# Antibody variants against a DUF38 domain-containing protein

Our target was a DUF38 domain-containing protein from Cytophagales: MSQVTSDSQQLLFETSHSSLHQCDELERYILQFKGDSIHFRACELITFKRKVQKIDLVKLLDSETPDVEIVHMPHCDRIFAFTIEDVLELKELFAGAFTMLELNSMIHRQLVRRPF

Our starting antibody Fv, numbered sequentially along each chain, was: VH: QVQLVQSGAEVKKPGSSVKVSCKASGYTFTFYSIHWVRQAPGQGLEWMGIIDPKYAFAYYNQRFKGRVTITADESTSTAYMELSSLRSEDTAVYYCARIDLSLGALAYWGQGTLVTVSS VL: DIVMTQTPLSLSVTPGQPASISCRSSQSLEYFEDDTYLHWYLQKPGQSPQLLIYKVSNRFSGVPDRFSGSGSGTDFTLKISRVEAEDVGVYYCMQMVDDPYTFGQGTKLEIK

A model of the two together, with the target as the first chain:
Amino acid sequence: MSQVTSDSQQLLFETSHSSLHQCDELERYILQFKGDSIHFRACELITFKRKVQKIDLVKLLDSETPDVEIVHMPHCDRIFAFTIEDVLELKELFAGAFTMLELNSMIHRQLVRRPF
Amino acid sequence: QVQLVQSGAEVKKPGSSVKVSCKASGYTFTFYSIHWVRQAPGQGLEWMGIIDPKYAFAYYNQRFKGRVTITADESTSTAYMELSSLRSEDTAVYYCARIDLSLGALAYWGQGTLVTVSS
Amino acid sequence: DIVMTQTPLSLSVTPGQPASISCRSSQSLEYFEDDTYLHWYLQKPGQSPQLLIYKVSNRFSGVPDRFSGSGSGTDFTLKISRVEAEDVGVYYCMQMVDDPYTFGQGTKLEIK
């Protein structure tokens, strides 16, 4: 069952099969993707987003057989398999969600913080 | 007691393949990923890749992409690493290892499998 | 890839004396004030690597308190306050911050 409560969450963005919520009380971000609920700390979400954004869709489309793209999350040892359609949806989701984070929280820059 | 037991030493010719097994016990096999690490004689350790045994999703160090295949068999609680197109530089001890998630570290290691590639 | 550089590569120590091993990463291993996934291993002669220190400074179960780890950013140190004969082997630092995971070259510790 979902551990997400509507009282403590803010929707950042959603697509056809996914959504991203911010939960300030737990200091977590919650990705709903095709029925799965995935919880991220801020650093994990930024890492996941960057890995998805680096996926070369042209290379994936040129495959002789359509394959999934494997994404490995360090520290927590999670591995995901995404189709081309999944990658496109996740890229859209993150573009919208991170834009919303920037607009909603000019003081809170944890997710869009540049390394110093 | 978490235990990882690997298959025995192998001698191979260049151009052939080797498949090393790693049998896990003392925990639920599908709950934790298995990593593969190798060590050439007198050399350091090199991470090769990882498998999630529940879904058989594998991720590889790009240095081995195209030559390494990591698989898992849930029914026997066994992970496998196959390295193809063997060269003399592939002579090494191959280890499997499991993470301890609370530590964020590879805490459990197999005994190692020596693979010798010689003509 | 994150390059891990150990110094020294070889260390010869009189029993009872301290030893210090440095590990430097090619980029910061710190990430948003999260834990720093820098680990230390000992490989005794003829054995598999064994975990000594996890996340910079935490001793693994059963590791004597003469072993300690410290550091931040790109610079990390393993110290042995009093070297014993059983400490002989090769010490490796390892980062698990980003793939591929990488090890230092190793530091061989010998008894004089």

Every structure and outcome here was a computed prediction, and none was measured in a lab.

## Heavy Y to G at position 59; light Y to F at position 101

We began with two tyrosines. Heavy Y59 lay against target I70 and H72, while light Y101 hydrogen-bonded to H72 and touched P74. As a result of these mutations, much predicted affinity was lost, and the starting design remained our incumbent, the best so far.

No reliable pose emerged. Losing the heavy ring, the light hydroxyl or both might have loosened the hold on target H72.

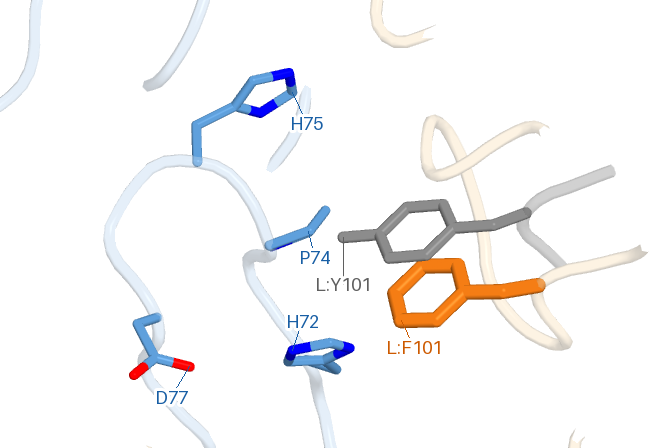
Light Y to F at position 101 near target H72, P74, H75 and D77, with the old side chain gray, the new orange and the target's residues blue. Each close-up shows one of several predicted models, with close polar atoms joined by dashes; the text counts only contacts that most of the models share.

## Light Y to D at position 37, V to M at 97, D to T at 99 and Y to F at 101

Light Y37 rested on target H75, and light V97 grazed P74 and H75. Light D99 formed a salt bridge with target K51 and, like light Y101, hydrogen-bonded to H72. Against the incumbent, modelled binding was far weaker.

The variant could not be placed confidently, leaving the responsible mutation unclear.

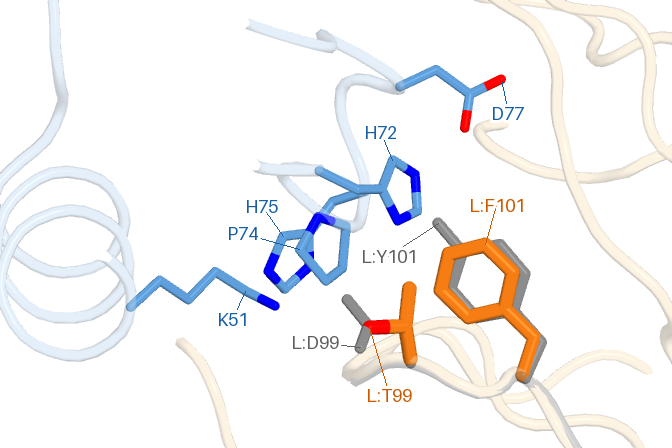
Light Y to F at position 101 and D to T at 99, overlaid on the earlier pose near target K51, H72 and P74.

## Heavy Y to E at position 55 and S to G at 102; light F to S at 32 and Y to L at 101

Neither heavy residue had a steady target contact. Light F32 touched target C43, and light Y101 met H72 and P74. In predicted binding, the advantage went to the incumbent.

Without a dependable pose, the light mutations were only suspects, because they altered existing contacts.

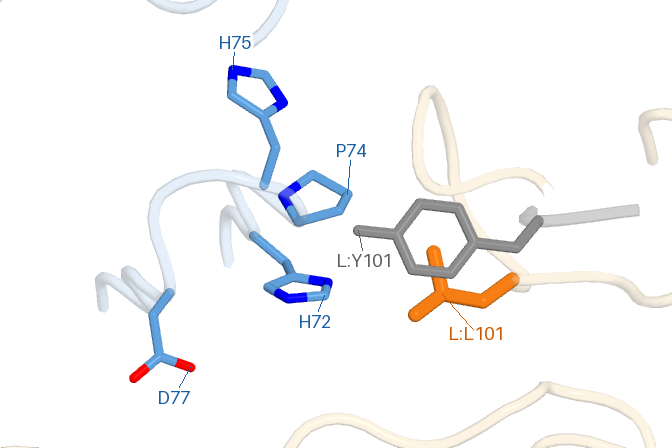
Light Y to L at position 101 beside target H72 and P74.

## Light Y to I at position 31 and Y to I at 101

Light Y31, in CDR-L1, only brushed target T47 and R50, while light Y101, in CDR-L3, held H72 and P74. Binding after these mutations was predicted to improve, and this variant became the incumbent.

Light I31 now packed against target C43 and H75, and light I101 kept P74 while releasing H72. Elsewhere, heavy L101 reached target D77, light M96 made a backbone hydrogen bond with target H75, and light D98 paired with target R50. Smaller side chains perhaps let the loops settle closer, though neither mutation was tested alone.

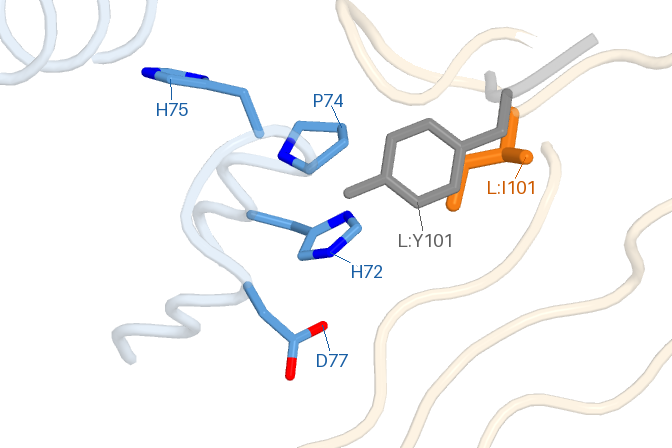
Light Y to I at position 101 beside target H72, P74 and H75.

## Heavy I to L at position 50 and Y to V at 59

Over in CDR-H2, heavy I50 touched target H72 and I79, and heavy Y59 touched I70 and H72. Introduced into the incumbent, the pair produced essentially no change in computed binding and was not kept.

Both new residues contacted only target H72. Gains elsewhere, including heavy I99 against target H75, may have offset losses such as the bridge from light D98 to target R50.

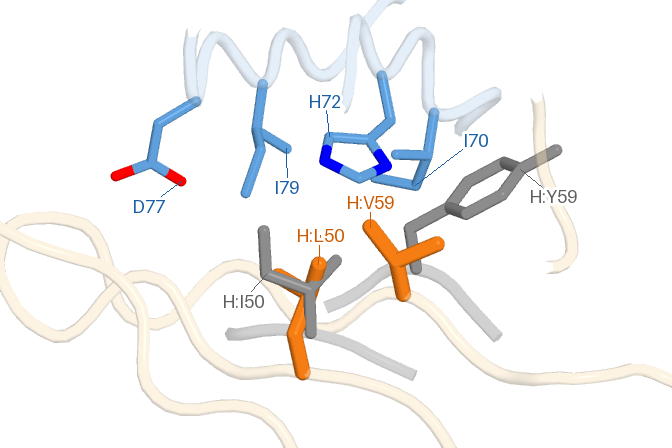
Heavy I to L at position 50 and Y to V at 59 near target I70, H72 and I79.

## Heavy I to L at position 50; light D to L at position 99

Heavy I50 sat against target H72 and I79. Light D99 bridged to target K51, hydrogen-bonded to H72 and touched P74. With these mutations, predicted affinity fell sharply, and the incumbent stayed.

No trustworthy pose resulted. Since heavy L50 had been tolerated in the previous variant, suspicion fell on light L99, whose side chain could make neither polar interaction.

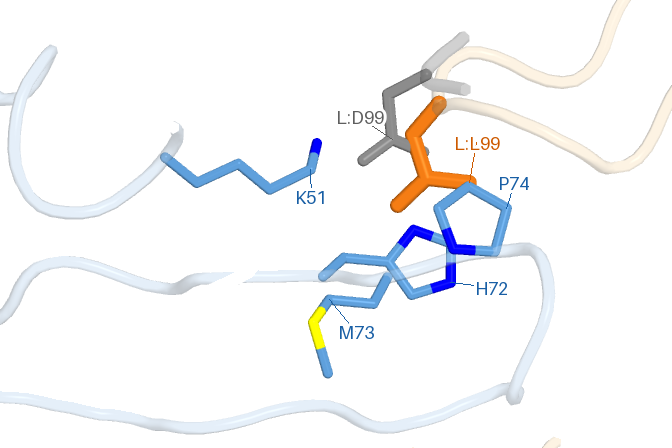
Light D to L at position 99, overlaid on the earlier pose near target K51, H72 and P74.

## Heavy I to L at position 99; light D to L at position 98

Heavy I99, in CDR-H3, leaned on target D77, and light D98 formed salt bridges with target R50 and K51. Compared with the incumbent, this variant was expected to bind far more weakly.

Its placement was uncertain. Removing an acid beside two basic residues seemed a likely cost, although the reshaped heavy side chain could also have mattered.

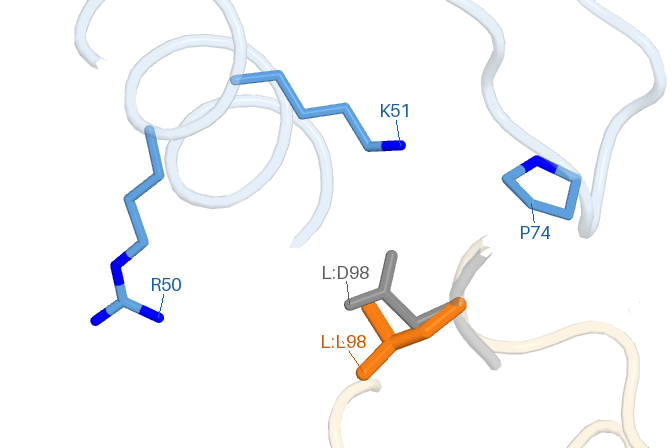
Light D to L at position 98 near target R50, K51 and P74.

## Light I to F at position 31 and F to S at 32

Light I31 contacted target C43 and H75, while light F32 skimmed C43 and I46. In modelled binding, this was roughly a tie, so the incumbent stayed.

Light F31 kept both contacts and added target E44 and T47, and light S32 touched C43. However, heavy F57 lost target F80, among other shifts. The gains and losses apparently balanced.

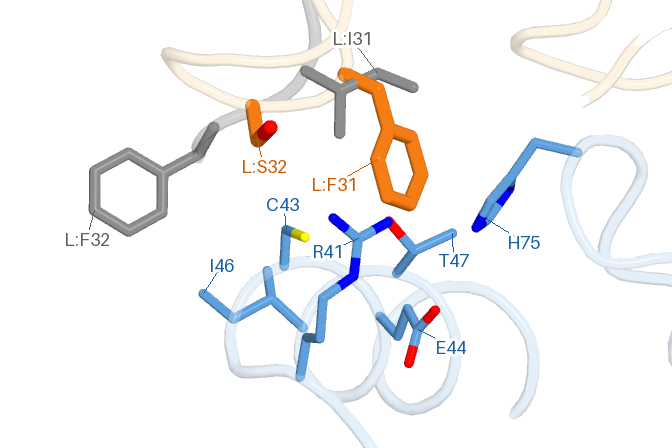
Light I to F at position 31 and F to S at 32 near target C43, E44, T47 and H75.

## Heavy F to D at position 57; light D to W at position 98

Heavy F57 covered target I79, F80 and A81, a hydrophobic stretch of strand, and light D98 paired with target R50 and K51. Binding after these mutations was predicted to be greatly reduced, and neither was kept.

There was no convincing pose. Putting charge against a greasy surface and bulk in place of salt bridges could each have hurt.

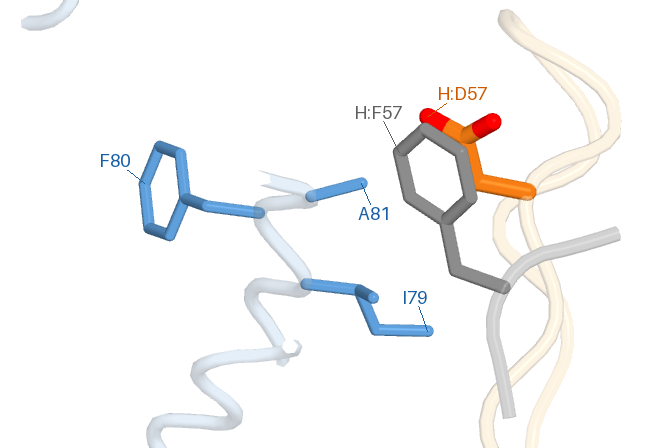
Heavy F to D at position 57 beside target I79, F80 and A81.

## Heavy S to N at position 33 and F to L at 57; light Y to I at 37 and D to S at 99

Heavy S33, in CDR-H1, hydrogen-bonded to target D77, and heavy F57 covered I79 through A81. Light Y37 touched target H75, and light D99 engaged K51, H72 and P74. Introduced together, these mutations produced a predicted gain in binding and gave us a new incumbent.

Heavy N33 hydrogen-bonded to both the backbone and side chain of target D77, and heavy L57 retained the strand contacts. Light I37 scarcely reached target H75, while light S99 kept H72 and P74 but lost K51. Light D98 also released target R50. The heavy mutations plausibly outweighed these losses.

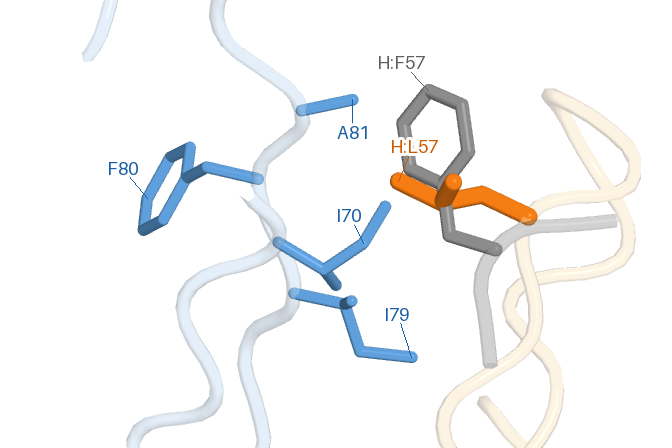
Heavy F to L at position 57 near target I70, I79, F80 and A81.

## Light I to Y at position 37 and S to D at 99

These mutations restored two starting residues. Light I37 had been grazing target H75, and light S99 holding H72 and P74. As a result of the pair, predicted affinity was gained, and the variant became the incumbent.

Light Y37 again rested on target H75, and light D99 recovered its salt bridge with K51. The ring's reach, the acid's charge or both probably helped.

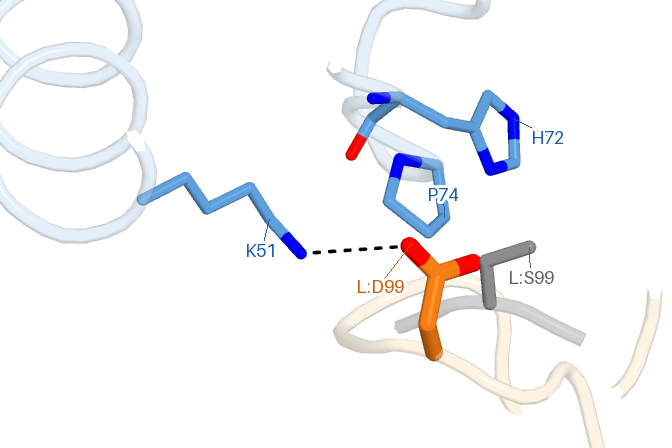
Light S to D at position 99 near target K51, H72 and P74.

## Light F to S at position 32 and M to N at 96

Here light F32 touched target I46, and light M96 shared a backbone hydrogen bond with target H75. Against the incumbent, computed binding was weaker.

Light N96 kept that bond and added target P74, while light S32 met C43 instead of I46. The salt bridge to target R41 passed from light D34 to light D35. Lost hydrophobic bulk may have mattered, but the contacts offered no clear explanation.

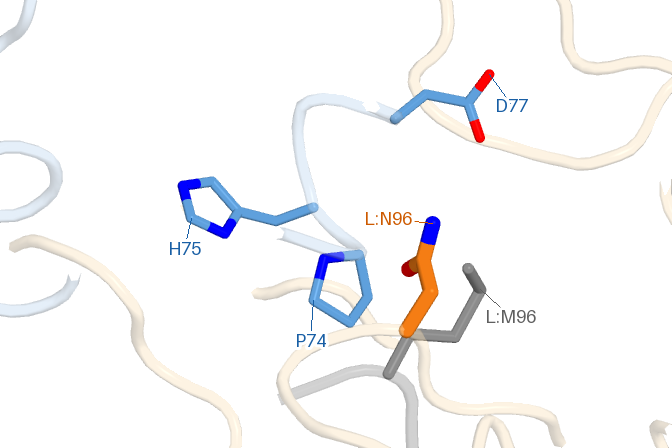
Light M to N at position 96 near target P74, H75 and D77.

## Heavy N to R at position 33; light D to W at position 99

Heavy N33 hydrogen-bonded to target D77, and light D99 engaged target K51, H72 and P74. In predicted binding, the incumbent held the advantage.

Heavy R33 kept the backbone bond and formed a salt bridge with target D77. Light W99 lay against target H72, P74 and I79 without the aspartate's polar bonds, and heavy W47 and I50 lost their target contacts. The bulky tryptophan may have crowded them out.

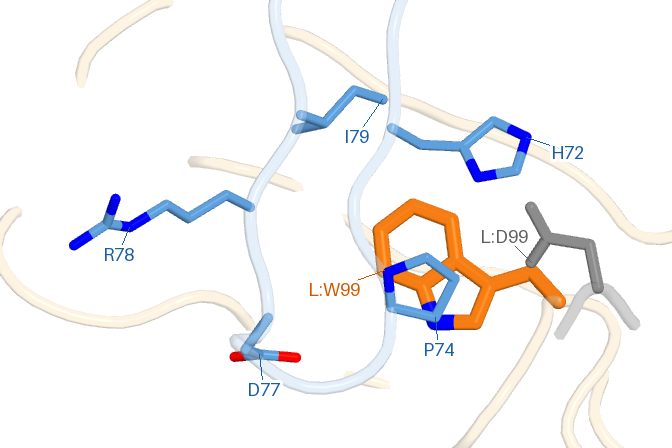
Light D to W at position 99 near target H72, P74 and I79, with the old binder overlaid on the new pose.

## Heavy I to R at position 50 and Y to F at 59

Heavy I50 contacted target H72 and I79, and heavy Y59 contacted I70 and H72. Binding after these mutations was expected to be sharply reduced, and the incumbent stayed.

No pose was credible. Since leucine and valine had been tolerated at these positions, a long, charged arginine beside target I79 seemed the likelier cause.

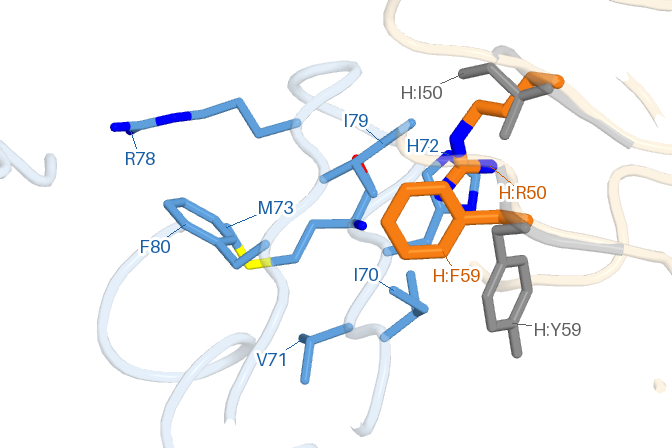
Heavy I to R at position 50 and Y to F at 59, overlaid on the earlier pose near target I70, H72 and I79.

## The mutations carried forward

The overall best was the variant that restored light Y37 and D99: VH: QVQLVQSGAEVKKPGSSVKVSCKASGYTFTFYNIHWVRQAPGQGLEWMGIIDPKYALAYYNQRFKGRVTITADESTSTAYMELSSLRSEDTAVYYCARIDLSLGALAYWGQGTLVTVSS VL: DIVMTQTPLSLSVTPGQPASISCRSSQSLEIFEDDTYLHWYLQKPGQSPQLLIYKVSNRFSGVPDRFSGSGSGTDFTLKISRVEAEDVGVYYCMQMVDDPITFGQGTKLEIK

It carried heavy S to N at position 33 and F to L at 57, plus light Y to I at positions 31 and 101. Its predicted binding was far better than the start's, with moderate confidence in the interface.

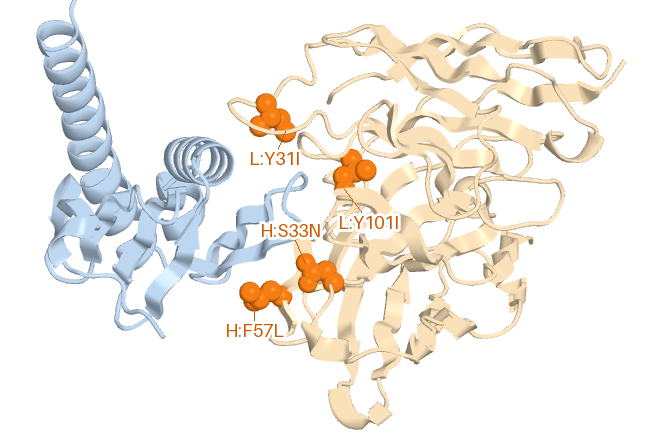
The whole final complex, with the target pale blue, the binder pale orange and side chains differing from the start as orange spheres.

So what did this target want? The predictions favored hydrogen-bonding partners for target D77, supplied by heavy N33 and H35. They favored acids at light 98 and 99, facing target R50 and K51. Along the target strands bearing I70, H72 and I79 through A81, they favored hydrophobic or aromatic residues at heavy 47, 50, 57 and 59. Around target P74 and H75, they favored isoleucines at light 31 and 101, tyrosine at light 37 and a backbone hydrogen bond from light 96.

The cautions were inferences, because mutations always came in groups. The predictions argued against charge at heavy 50 or 57, hydrophobic replacements for the acids at light 98 and 99, and assuming that an added contact meant tighter binding.